Student: The target is prefoldin subunit 6 from Pneumocystis: MSLESKLEKKLNSQLQENKLVQKEFSILENEAVIYKLTGPVLVKQEKSEAILNVEKRLEYIETEIKRLETQIKKHNKTLEEQKLDITKLQNQL

The starting nanobody is: DVQLQESGGGLVQAGGSLRLSCAASGSWSDFPKKGWWRQAPGKEREFVARILVGGIAILADSVKGRFTISIDSAENTLALQMNRLKPEDTAVYYCFAERSSSYWGQGTQVTVSS

A model of the two together, with the target as the first chain:
């Protein structure tokens, strides 16, 4: 498995984990209080800010996945062109 | 499978403190959702606190300001610090971890005497 393929699997896992957080916010009880764990300290976080932060994180992860898929396609195209060039050189001998 | 084991329960006077710990056979970082639930005799199991990926912590209103949830990555333990305990906090406390499946500990008894 290529390094690019391993990175893509990691990013997809992170995507699914952050979608879980988004789902949790959508079903959150009115009485529940949201905190951010910063080192050993819990800092209260406003629900609307927490929702926005998760949404921005999801957008970032999706963008990185798309960028990586584009790079994988370009790499595969280059490899295919190199195989054709090698075959062409072999035929000139 | 992941195995979870709670510790730190016991008998404490009202107003006192206890710290519960949960050891996991795998890394806590592998679970996007983890935390604590409790069940008092004759009652349904009740949410207490959970941590999600990204360090988002959610606490039940009944324990906010008194309980703190944390993860010690060096010791790989999930902890629940319980302060200013009340008799109504008496329950069996369960840790849980969730990814594709849910995993639960066996529970630890916390008894708060008046």
């Amino acid at each position: 498995m290529s390094l690019e393929s391993k990175l893509e699997k990691k990013l997809n896992s992170q995507l699914q984990e952050n979608k879980l957080v988004q789902k949790e916010f959508s079903i959150l009880e009115n009485e529940a209080v949201i905190y951010k764990l910063t080192g050993p300290v819990l800092v209260k976080q406003e629900k609307s800010e927490a929702i926005l932060n998760v949404e921005k994180r999801l957008e970032y992860i999706e963008t990185e996945i798309k960028r990586l898929e584009t790079q994988i396609k370009k790499h595969n195209k280059t490899l295919e062109e190199q195989k054709l060039d090698i075959t062409k050189l072999q035929n000139q001998l | 499978d992941v195995q979870l084991q709670e510790s730190g329960g016991g008998l404490v006077q009202a107003g006192g403190s206890l710290r519960l710990s949960c050891a996991a056979s795998g890394s806590w970082s592998d679970f996007p959702k983890k935390g604590w639930w409790r069940q008092a005799p004759g009652k349904e199991r009740e949410f207490v606190a959970r941590i999600l990926v990204g360090g988002i912590a959610i606490l039940a209103d009944s324990v906010k300001g008194r309980f703190t949830i944390s993860i010690d990555s060096a010791e790989n333990t999930l902890a629940l610090q319980m302060n200013r305990l009340k008799p109504e906090d008496t329950a069996v406390y369960y840790c849980f971890a969730e990814r594709s499946s849910s995993y639960w500990g066996q529970g630890t008894q916390v008894t708060v005497s008046s």

Tutor: Every structure and binding outcome here comes from computation, and none from measurement.

Student: The first round is I58V in the binder's CDR2, numbering straight along the chain. The starting design has no reliable placement, so I58 has no known partner. Could this weaken the interaction?

Tutor: Yes, it likely does. The variant has no reliable placement either, so contacts cannot explain the difference. We keep I58.

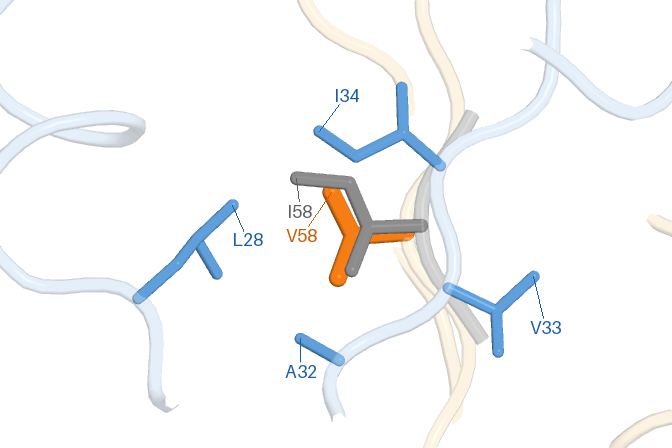
I58V beside target L28, A32, V33 and I34, with the old side chain gray, the new one orange and target residues blue. In every panel, a dashed line is a polar contact in that particular model; the text counts only contacts that most of the models share.

Student: G54, also in CDR2, has no known partner either. Rank G54A against the parent sequence: which binds more strongly?

Tutor: The variant is predicted to be far stronger. It takes up a defined position, with A54 grazing N18 and V21 on a target helix. The methyl group may add a little contact while restricting a flexible backbone. G54A joins the parent sequence.

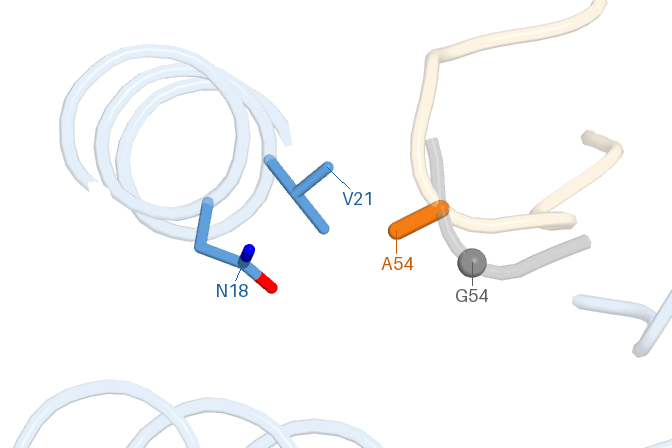
G54A with target N18 and V21.

Student: In this parent, I58 rests against L28 in a target loop. Does I58F weaken binding?

Tutor: Yes, greatly, according to the prediction. The complex loses its defined arrangement, perhaps because a rigid ring cannot fit where the branched chain sits.

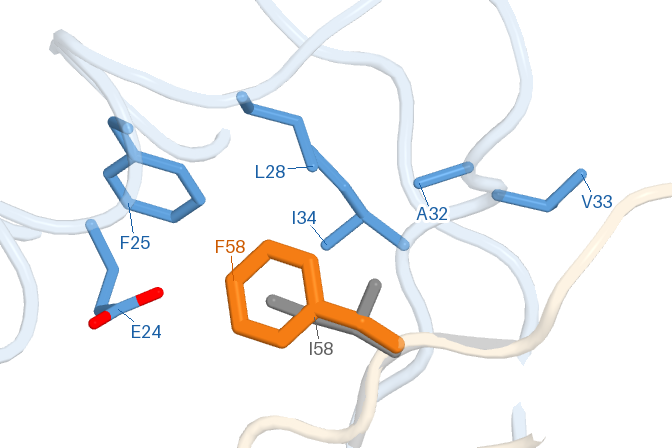
I58F with target E24, F25, L28, A32, V33 and I34.

Student: L52 in CDR2 lies against target V21 and E24. Could L52N weaken the interaction?

Tutor: Yes, it likely weakens it severely, and no dependable pose remains. Asparagine is similar in size but polar, so it probably makes a poor cover for the helix's nonpolar atoms.

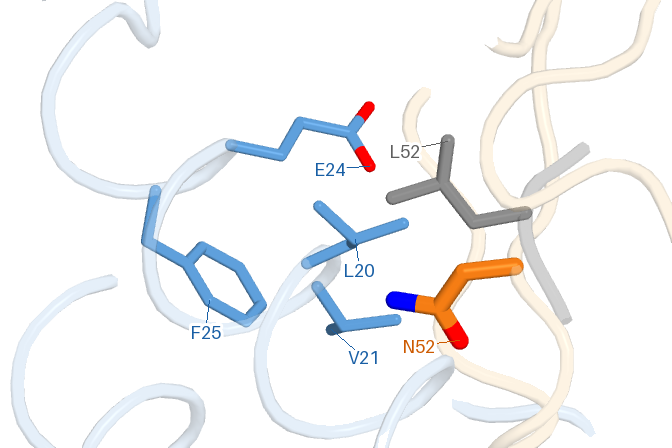
L52N with target L20, V21, E24 and F25.

Student: Back to I58, the partner of target L28. How does I58S rank against the parent sequence?

Tutor: The parent is expected to bind far more strongly. The variant cannot be placed reliably. Small, polar serine presumably gives up the hydrophobic contact with L28.

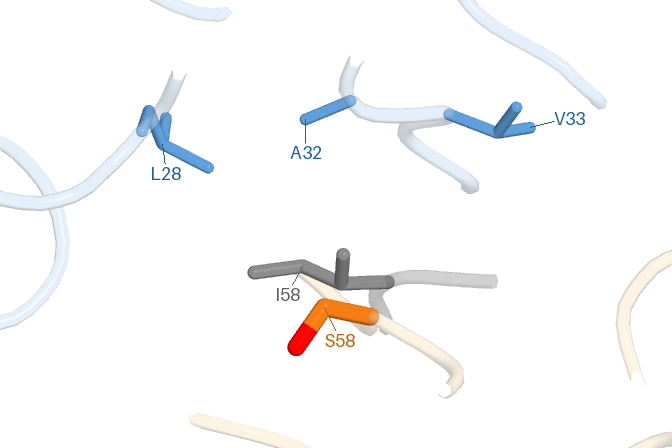
I58S with target L28, A32 and V33.

Student: Does I58Y, at that same contact with target L28, weaken binding?

Tutor: Yes, the predicted loss is large, and the pose is again uncertain. Tyrosine probably shares phenylalanine's problem with bulk, and adds a hydroxyl that needs a partner.

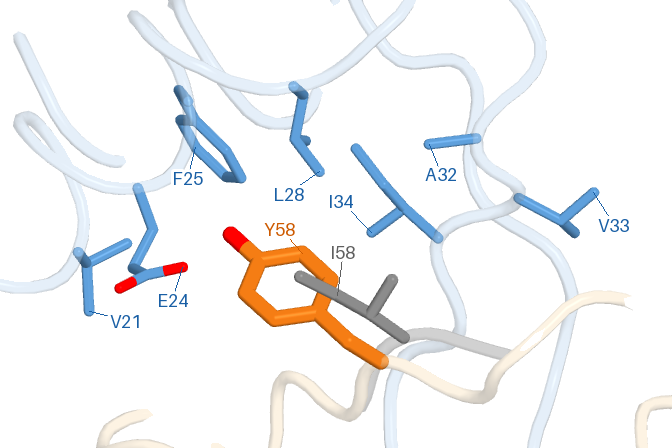
I58Y with target V21, E24, F25, L28, A32, V33 and I34.

Student: Could I58L, which offers target L28 an isomer of the same side chain, weaken the interaction?

Tutor: Yes, it likely weakens it a great deal, leaving no settled pose. Leucine matches isoleucine in size and hydrophobicity but branches farther from the backbone. Together with the earlier valine result, this suggests that both branching and length matter. I58 stays.

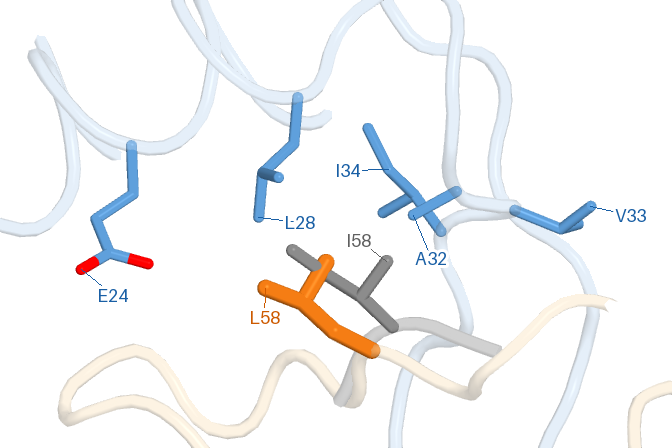
I58L with target E24, L28, A32, V33 and I34.

Student: A57 in CDR2 forms a backbone hydrogen bond with Y35 on a target strand. Which binds more strongly, A57V or the parent sequence?

Tutor: Neither; they look equivalent in the prediction. V57 keeps that bond and reaches target L42, but binder L59 loses its contact with L42, and binder K64 its contact with target V33. The gain and losses may cancel, and we keep A57.

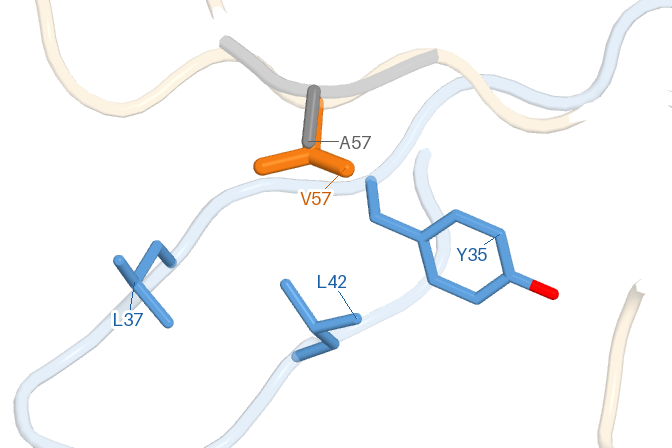
A57V with target Y35, L37 and L42.

Student: Next door, I56 leans on F25 of the target helix. Does I56T weaken binding?

Tutor: Yes, it is predicted to weaken it sharply, with no trustworthy placement left. Threonine keeps the branching but is shorter and polar, so it probably covers the aromatic ring poorly.

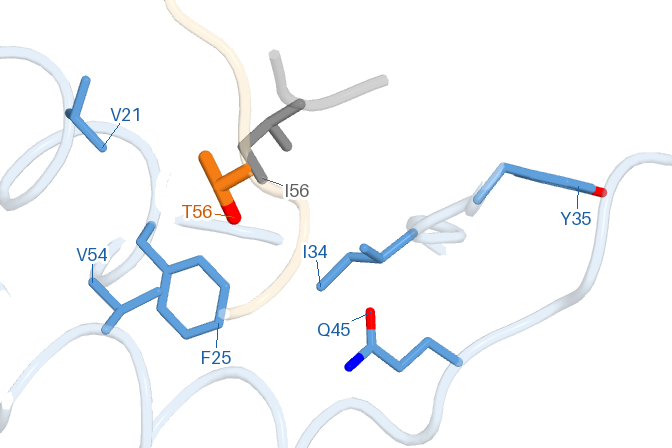
I56T with target V21, F25, I34, Y35, Q45 and V54.

Student: In CDR1, P32 touches target L20. Could P32N weaken the interaction?

Tutor: Unlikely; it should strengthen it in the model. N32 still touches L20. Elsewhere, binder F47 gains contact with target E29 and binder R50 with target E24, while binder L52 loses target V21. Removing proline's constraint may let the binder settle differently, though the local contact does not explain the gain. P32N is carried forward.

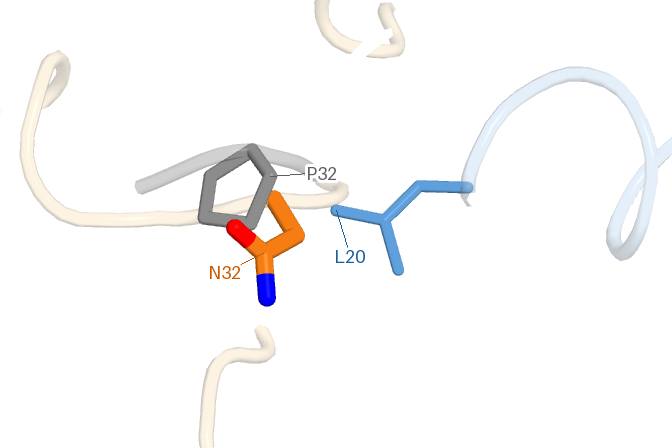
P32N with target L20.

Student: V53 in CDR2 sits against E17 on the target helix. How does V53I rank against the new parent sequence?

Tutor: The parent is predicted to bind more strongly. I53 still meets E17, but binder K33 and R50 both lose their close fit against target E24. The extra carbon may nudge the binder away from that part of the helix. V53 stays.

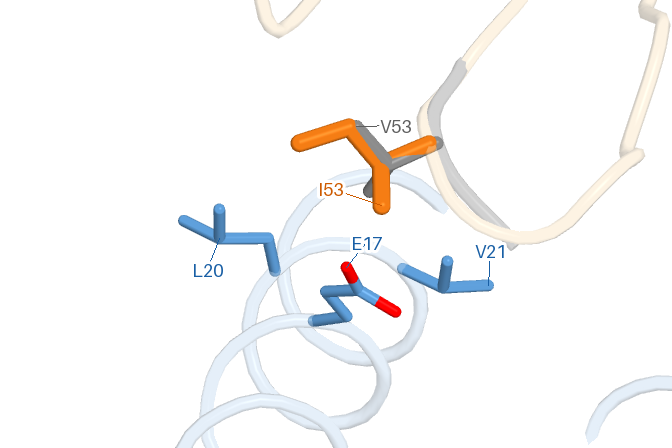
V53I with target E17, L20 and V21.

Student: Returning to A57 and its backbone bond with target Y35, does A57G weaken binding?

Tutor: Yes, heavily in the prediction, and the pose becomes unreliable. Glycine can make the same bond in principle, but it is much more flexible. Since alanine and valine both hold the pose, a side chain here probably helps keep the backbone lined up with the target strand.

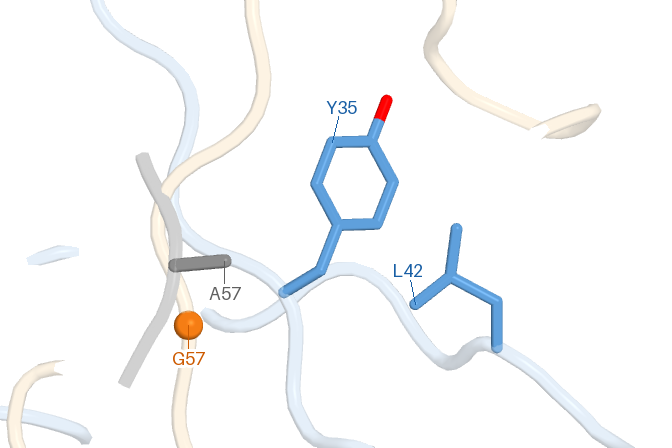
A57G with target Y35 and L42.

Student: L59 in CDR2 makes a backbone hydrogen bond with target V33 and nestles against Y35 and L42. Could L59F weaken the interaction?

Tutor: Yes, it likely weakens it greatly. The variant has no well-defined position on the target. The ring may crowd Y35 and L42 and pull the backbone out of register, so we keep L59.

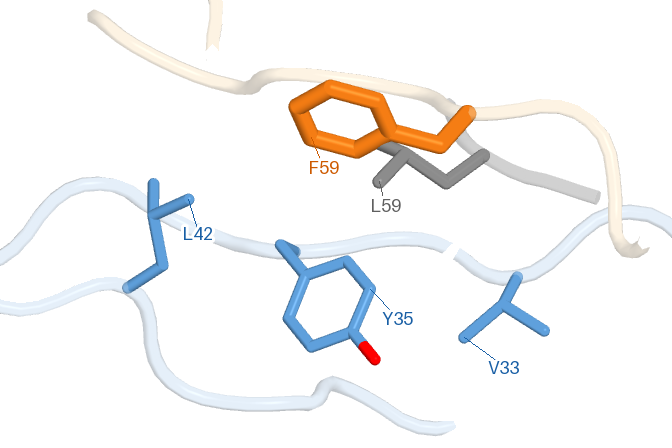
L59F with target V33, Y35 and L42.

Student: S29 in CDR1 has no consistent contact with the target. Which binds more strongly, S29L or the parent sequence?

Tutor: The parent, by a wide predicted margin, and the variant's placement is uncertain. Contacts do not explain this. Serine may support the shape of CDR1, but that is a guess.

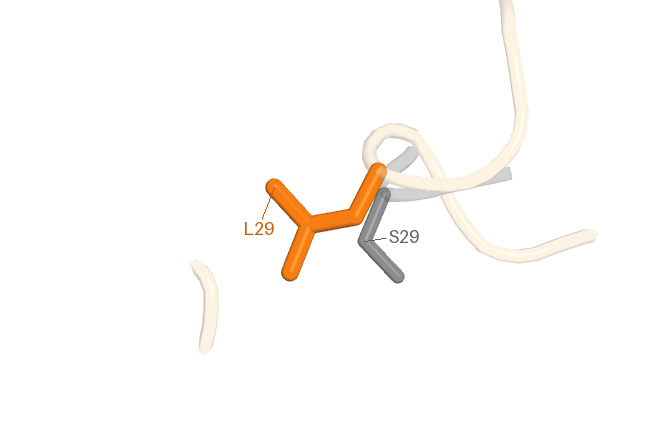
S29L laid onto the earlier design's pose, with no target residue close enough to draw.

Student: In the parent sequence, A54 only brushes target V21. Does A54L weaken binding?

Tutor: No, it is predicted to strengthen it. L54 lies against target E17 and N18, although binder R50 loses its close fit against target E24. The longer side chain probably covers helix surface that alanine cannot reach; even polar residues offer carbon atoms to rest against. A54L joins the parent sequence.

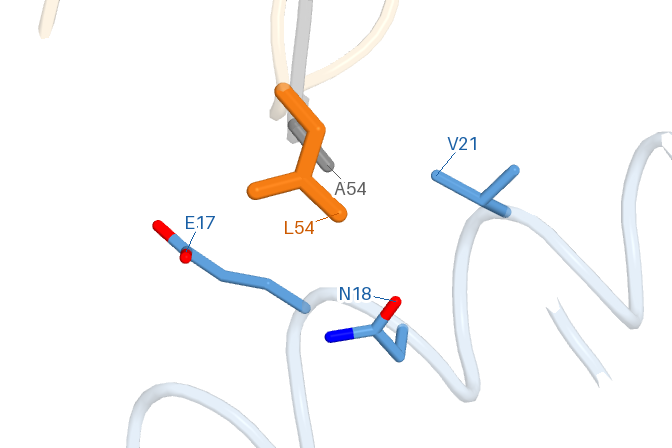
A54L with target E17, N18 and V21.

Student: G55 in CDR2 forms a backbone hydrogen bond with L37 on the target strand. Could G55K weaken the interaction?

Tutor: Unlikely; predicted binding stays similar. K55 keeps the bond and also rests against L37. The backbone bond seems to be what matters, with the added contact bringing no clear benefit. We keep G55.

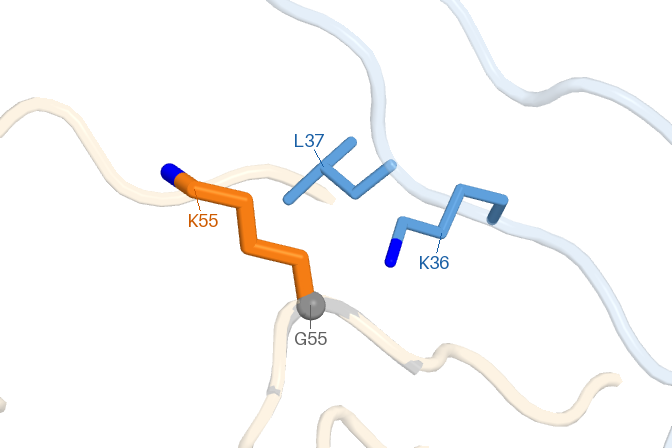
G55K with target K36 and L37.

Student: Which design comes out best overall?

Tutor: The one carrying P32N and L54, reached through G54A and then A54L. It has a confidently modelled interface and is predicted to bind far better than the start.

Its sequence is: DVQLQESGGGLVQAGGSLRLSCAASGSWSDFNKKGWWRQAPGKEREFVARILVLGIAILADSVKGRFTISIDSAENTLALQMNRLKPEDTAVYYCFAERSSSYWGQGTQVTVSS

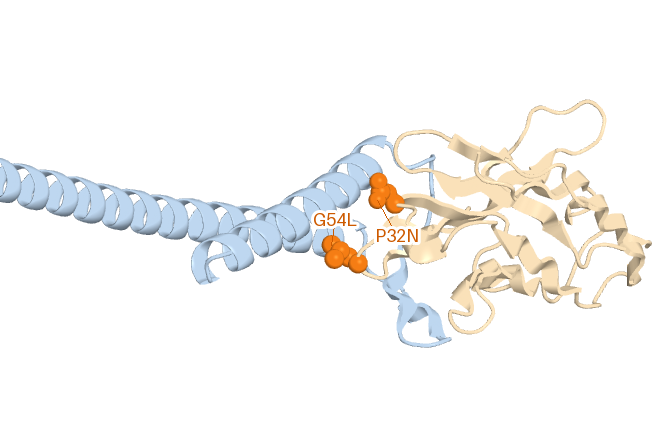
The whole final complex, with the target pale blue, the binder pale orange and side chains that differ from the start as orange spheres.

Student: What does this target want from a binder?

Tutor: The predictions favor a CDR2 that runs along the target strand, with binder G55, A57 and L59 making backbone hydrogen bonds to target L37, Y35 and V33. Position 57 accepts alanine or valine, and position 55 glycine or lysine.

Around those bonds, they favor closely fitted aliphatic side chains: binder I56 against target V21 and F25, I58 against L28, and L59 against Y35 and L42. Along the helix, binder L52 meets E24, V53 meets E17, and L54 covers E17 and N18. In CDR1, asparagine is preferred to proline at position 32, beside target L20.

The final model also has salt bridges from binder K33 to target E24 and from binder R50 to E24 and E29, while binder D61 sits near the like-charged target E31. No round tests those positions.

The predictions argue against polar replacements at binder positions 52, 56 and 58, aromatic rings at 58 and 59, glycine at 57 and leucine at 29. Even I58L, I58V and V53I fare worse, so matching the shape appears to matter as much as being hydrophobic.